Redesigning a nanobody against ribosomal protein uS15

The target was uS15, a protein of the small ribosomal subunit, from Roseiflexus castenholzii. The binding site covered a helix near its N-terminus, the loop that follows, and neighboring parts of other helices.

Target sequence: MALEKDEKTAIITDYQIHSSDTGSPQVQVALLTERINGLIEHLKVHPHDHHSRRGLLKLVGRRRRLLAYLASKDKDAYRKLIDSLGLRR

Starting nanobody: QVQLVESGGGLVQAGGSLRLSCAASGSTFSIRRMGWYRQAPGKQRELVAAIRPLGKTEYADSVKGRFTISRGNAKNTVYLQMNSLSVEDTAVYYCAANARTRYSASYGVEYVDYWGQGTQVTVSS

Predicted structure:
């Protein structure tokens, strides 16, 4: 699911690593997580929406790759991020 | 479903220091931002300090350099270290938290999802 402007702005503000950050792994993962959660809730109501299910799988894969990248470059940043988002691993 | 409990308030002489604590309990995974607000008699409740999920802090201009907000690791606790207190800092201090579903970047009181009961800080001259 796409995020509204207000949702995107709030998430960027909470997860930016500096005031002009709109694209760090931290920001990207936070935005993906909110979209993923929205799609999960959508699919609970619409379990046969295969278009949205395919989209969910793409977002989960993208988030996994960004998290793996962050973990390889900065394990402390990775741990802080997954803890703050309620993610495991 | 989140409860916030403040402690550490009291009476202190001007120039002195206090440390406030706030413990969150309940569904604490649902919290994004935490912070401290205060309300002096006859005034509107205002932001004092806030801490974001990755640790970035914000301060009201009136407290910069004197107050420090920090987060306790693993315990869902926030602290406010208040140094160089003056009579203008006298107020009820409230712990505040925003839910993960709160979609506002604003620190206005209308965007706070959870409040503590408040703890009185009184600074005597």

All structures here were computed, as was every verdict on whether binding rose, fell or held; nothing was measured. Numbering is sequential along each chain and follows no antibody scheme.

In the starting model, the binder's Arg32 and Arg33 in CDR1 formed salt bridges with target Asp14. In CDR2, Arg52 hydrogen-bonded to the target's Gln16 and Thr13 backbone, while Pro53 and Leu54 lay against target Tyr15. From CDR3, Arg100 and Tyr103 hydrogen-bonded to the target's Ser84 backbone and Glu34, respectively. A script chose the substitutions, applying each step to the best design so far.

1. The first step, p.Lys56Leu, replaced a CDR2 lysine that only grazed the target loop at Gln16, His18 and Ser19. Predicted affinity improved over the starting design, and the substitution was kept. Leucine settled against target Gln16, Ile17 and His18, probably because a compact nonpolar side chain covered this surface better than a flexible, charged one.

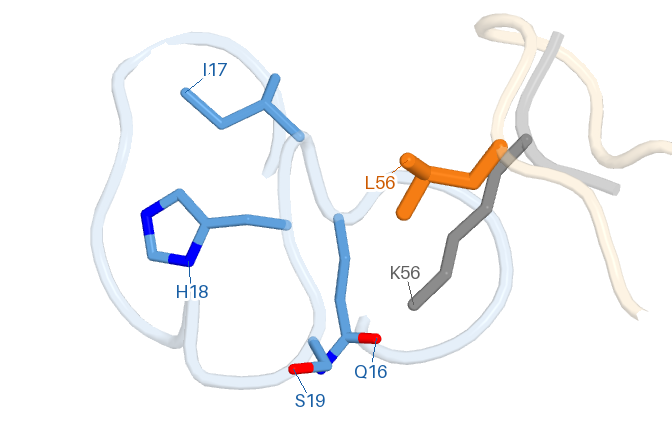
The p.Lys56Leu substitution, with the old side chain in gray, the new one in orange, and target Gln16, Ile17, His18 and Ser19 in blue. Dashes in these pictures mark polar contacts in a single prediction; only those that persist from model to model count as bonds in the text.

2. Next, p.Leu56Gly removed that leucine from the target loop, while p.Ser104Gly replaced a CDR3 serine that brushed target Ala10. Predicted binding was worse, and both were discarded. Gly56 made no lasting contact, and Gly104 merely skimmed target Asp6, Thr9 and Ala10. The binder shifted, bringing its Thr101 against target Glu7 and Ile11 but breaking, among other contacts, its Arg32 salt bridge. Lost packing and a looser backbone may both have contributed.

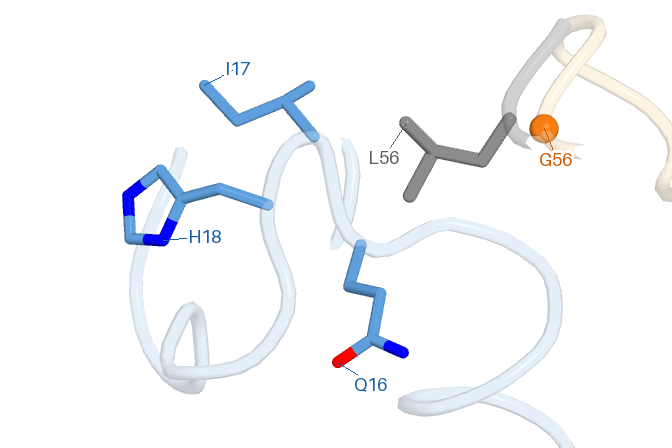
The p.Leu56Gly substitution beside target Gln16, Ile17 and His18.

3. This step combined p.Leu56Gly with p.Phe29Ser in CDR1 and p.Tyr111Ser in CDR3. Of the old residues, only Leu56 had steadily touched the target, at its loop. The modeled complex was slightly destabilized, so the step 1 design stayed. None of the new residues made steady contact, and binder Arg52 lost its hydrogen bond to target Gln16. New contacts from binder Arg32 and Arg100 to target Tyr15 may have partly offset the missing leucine.

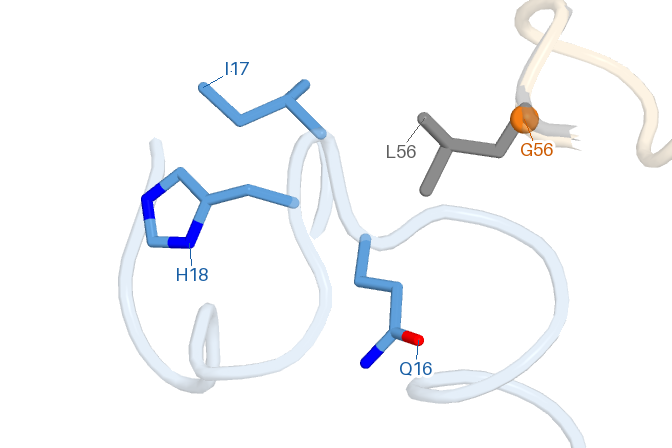
The p.Leu56Gly substitution in this combination, with target Gln16, Ile17 and His18.

4. The substitutions p.Pro53Ile, p.Tyr103His and p.Ser104Gly came together. Pro53 had rested on target Asp14 and Tyr15, Tyr103 had touched target Glu7 and Ile11 and hydrogen-bonded to Glu34, and Ser104 had brushed target Ala10. Binding was predicted to strengthen, and all three were carried forward. Ile53 spanned target Tyr15 and Ser84, while His103 and Gly104 had no stable partners and binder Arg33 lost its salt bridge. Better nonpolar packing around target Tyr15 was a plausible reason, though this step alone could not divide the credit.

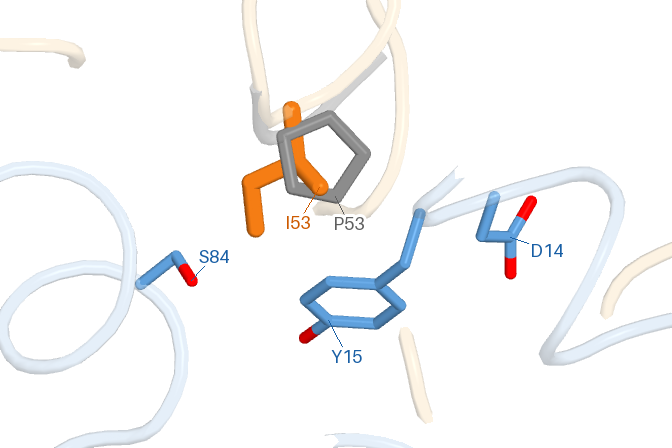
The p.Pro53Ile substitution with target Asp14, Tyr15 and Ser84.

5. In CDR3, p.Thr101Gly and p.His103Tyr changed residues that had no regular contact with the target. Predicted affinity declined from the best design so far, and the pair was dropped. The Gly101 backbone gained a hydrogen bond to target Asp14 and binder Leu56 regained a contact with target Ile17, while Tyr103 stayed unengaged. These gains did not explain the decline.

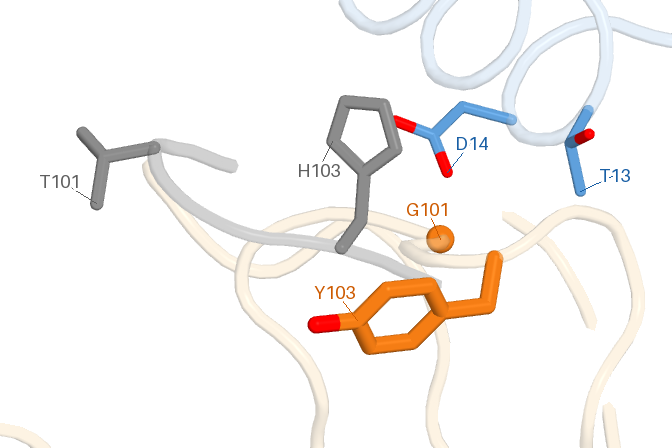
The p.Thr101Gly and p.His103Tyr substitutions with target Thr13 and Asp14, the old binder overlaid on the new pose.

6. Here p.His103Tyr was tried alone, replacing the same unengaged histidine. Under this substitution, computed binding was worse, so histidine stayed. Tyrosine found no steady partner either, and binder Leu54 lost touch with target Lys80. Histidine's advantage in this background may have been indirect, perhaps through the shape of CDR3.

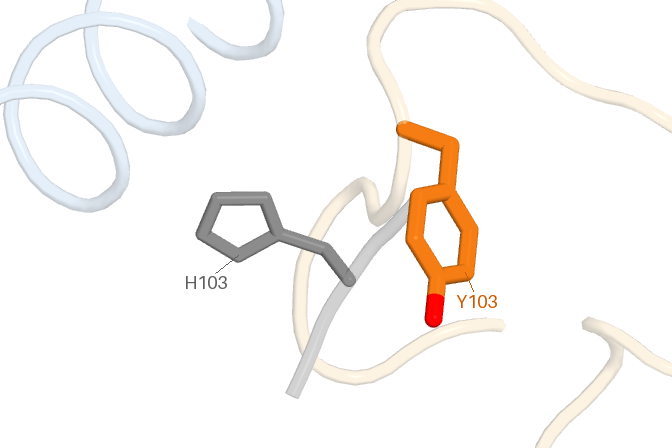
The p.His103Tyr substitution, with the old binder overlaid on the new pose and no target residue close enough to draw.

7. This step paired p.His103Tyr with p.Ser106Asn, at another CDR3 position without a steady target partner. When the pair was modeled, the complex was destabilized, and neither was kept. The new residues stayed unengaged, while binder Arg32, Ile53 and Leu54 lost contact with target Tyr15, Ser84 and Lys80, respectively. Since tyrosine alone had been unfavorable, asparagine's role remained unclear.

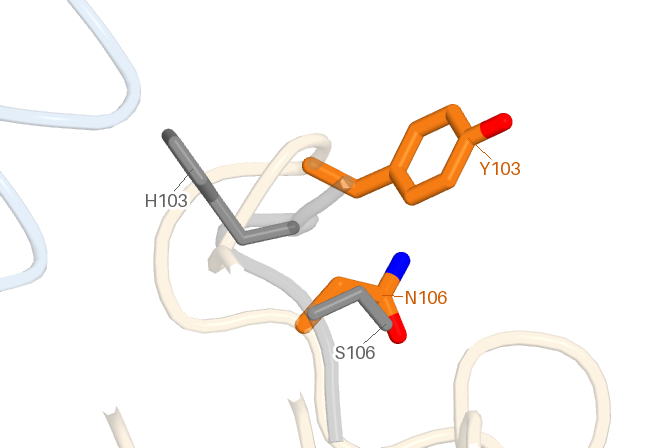
The p.His103Tyr and p.Ser106Asn substitutions, with the old binder overlaid on the new pose and no target residue in range.

8. Back in CDR2, p.Leu56Phe replaced a leucine that, in the best design so far, leaned on target His18. Predicted binding persisted about unchanged, so leucine was retained. The ring spread across target Gln16, Ile17, His18 and Ser19, and further contacts appeared elsewhere, although binder Arg32 left target Tyr15. The loop apparently accepted a larger hydrophobic group without rewarding it.

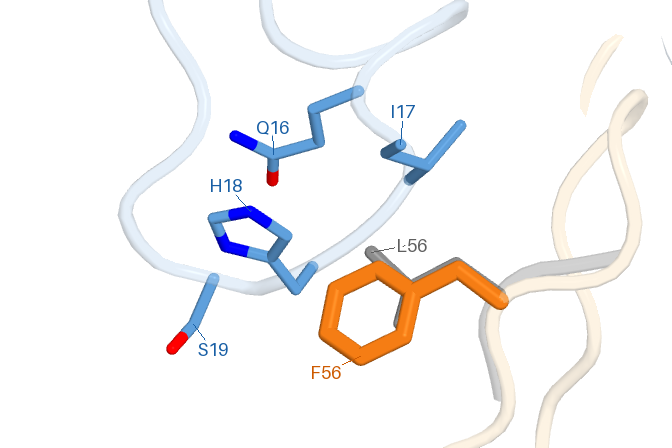
The p.Leu56Phe substitution with target Gln16, Ile17, His18 and Ser19.

9. The substitution p.Phe29Tyr added a hydroxyl to a CDR1 ring that by now lay against target Leu85 and Gly86. Predicted affinity showed no real departure from the best design so far, and phenylalanine stayed. Tyrosine made no persistent contact, suggesting that this edge of the interface contributed little.

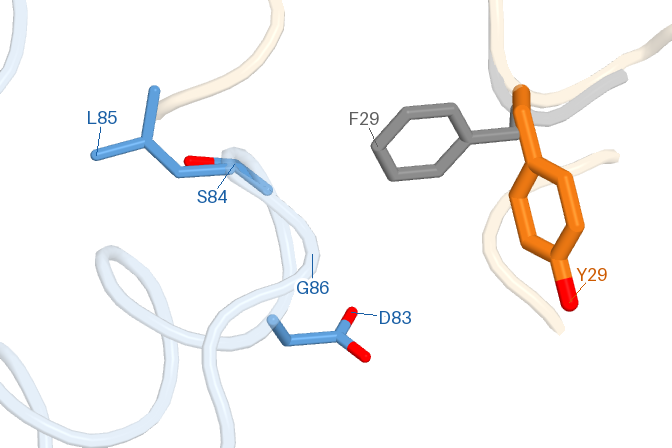
The p.Phe29Tyr substitution with target Asp83, Ser84, Leu85 and Gly86.

10. With p.Ile53Pro, the original proline replaced the isoleucine touching target Tyr15 and Ser84. Predicted binding was far worse, and the reversal was rejected. Proline touched target Asp14 and Tyr15 but not Ser84. New salt bridges, from binder Arg32 to target Glu34 and from binder Arg33 to target Asp14, did not compensate. This isolated the value of Ile53, which probably lay in its longer nonpolar reach or its freedom from proline's backbone constraint.

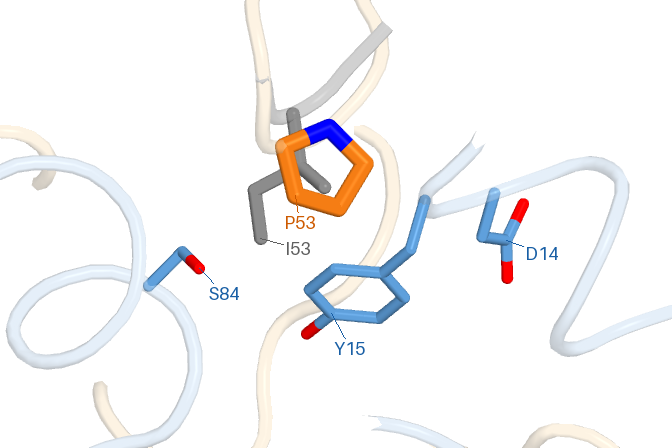
The p.Ile53Pro substitution with target Asp14, Tyr15 and Ser84.

11. Next door, p.Leu54Ile altered a leucine nestled among target Tyr15, Gln26, Lys80 and Leu81. The modeled complex was greatly destabilized, and leucine stayed. The variant could not be placed reliably on the target, so its contacts were unknown. Isoleucine is the same size but branches closer to the backbone, suggesting that shape mattered here beyond hydrophobicity.

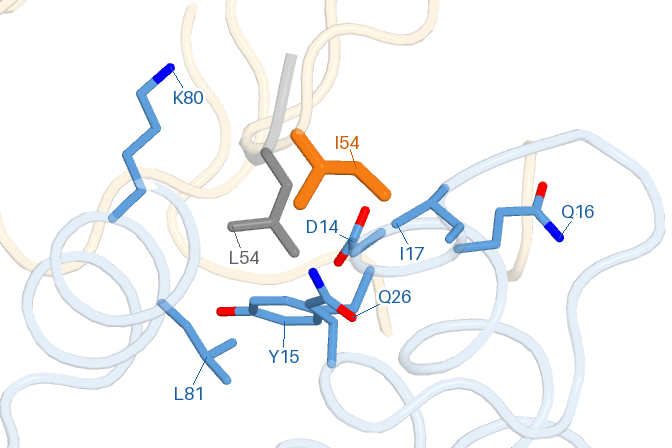
The p.Leu54Ile substitution with target Asp14, Tyr15, Gln16, Ile17, Gln26, Lys80 and Leu81.

12. The substitution p.Leu56His put a polar ring in place of the leucine beside target His18. Binding was predicted to weaken sharply, and the change was discarded. No dependable binding arrangement emerged from which to read contacts. Because phenylalanine had been tolerated, polarity seemed a likelier cause than bulk, consistent with lysine also trailing leucine.

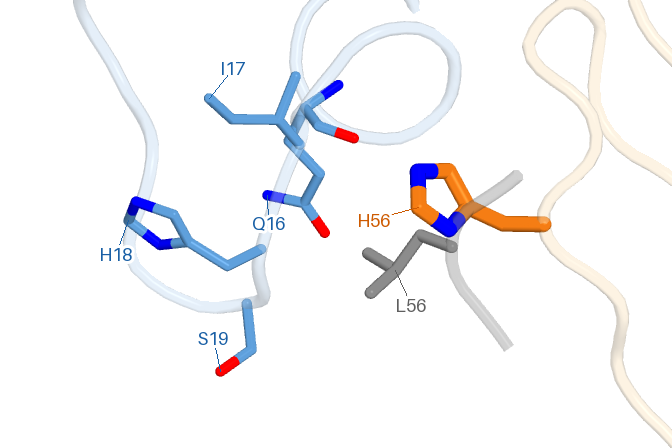
The p.Leu56His substitution with target Gln16, Ile17, His18 and Ser19.

13. In CDR3, p.Ala99Gly removed a methyl group from a residue with no sustained target contact. Predicted affinity improved, making this the best design so far. Glycine did not engage the target either, so its contacts offered no explanation. Added backbone freedom may have helped neighboring CDR3 residues settle.

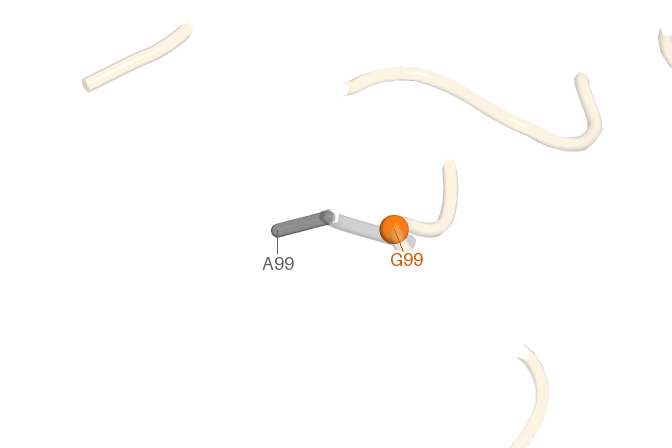
The p.Ala99Gly substitution, with no target residue close enough to draw.

14. This step combined p.Arg32Asn and p.Thr101Leu. Arg32 had lain against target Asp14 and Tyr15, while Thr101 by now touched target Thr13 and hydrogen-bonded to target Asp14 through both its backbone and its side chain. Under the pair, predicted binding was slightly better, and both were kept. Asn32 touched and hydrogen-bonded to target Asp14, and Leu101 preserved threonine's packing and backbone bond. Binder Arg100 gained a salt bridge to target Asp14 and contact with Ile11, while binder Arg52 settled against target Gln16. This reorganization may explain the small gain, but neither substitution was tested alone.

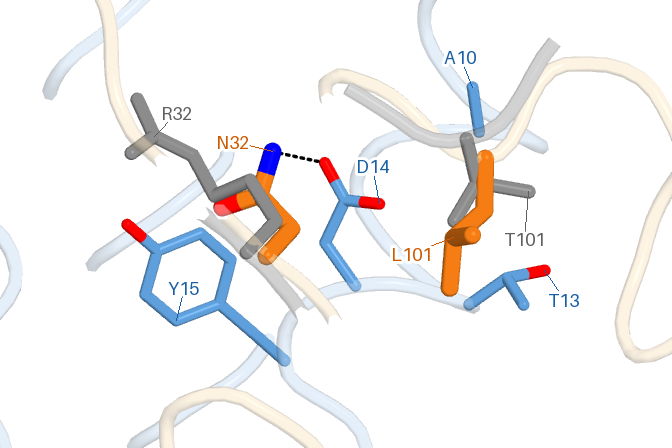
The p.Thr101Leu and p.Arg32Asn substitutions with target Ala10, Thr13, Asp14 and Tyr15.

The step 14 design was the best overall, with a confidently modeled interface and far better predicted binding than the start. It carried p.Arg32Asn, p.Pro53Ile, p.Lys56Leu, p.Ala99Gly, p.Thr101Leu, p.Tyr103His and p.Ser104Gly.

Final nanobody: QVQLVESGGGLVQAGGSLRLSCAASGSTFSINRMGWYRQAPGKQRELVAAIRILGLTEYADSVKGRFTISRGNAKNTVYLQMNSLSVEDTAVYYCAANGRLRHGASYGVEYVDYWGQGTQVTVSS

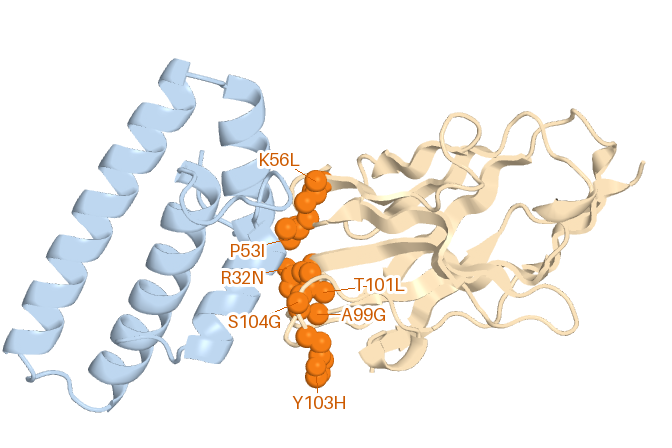
The whole final complex, with the target in pale blue, the binder in pale orange, and side chains that differ from the start as orange spheres.

Against this target, the predictions favored a hydrophobic CDR2 face. That meant isoleucine at binder position 53 against target Tyr15 and Ser84, leucine at 54 among target Tyr15, Gln26, Lys80 and Leu81, and leucine or phenylalanine at 56 over the target's Gln16 to His18 loop.

Beside that face, the favored model supplied polar partners. Target Asp14 was met by the binder's Asn32, Arg100 and Leu101 backbone. Binder Arg100 also paired with target Glu34, and binder Arg52 hydrogen-bonded to the target's Gln16 and Thr13 backbone, though neither arginine was ever varied. In CDR3, the predictions preferred Gly99 and His103 despite their lack of steady contact.

They disfavored proline at binder position 53, isoleucine at 54, lysine, histidine and probably glycine at 56, and a return to tyrosine at 103. Extra contacts, even salt bridges, did not by themselves ensure better predicted binding; the clearest preference was for well-fitted nonpolar side chains in CDR2.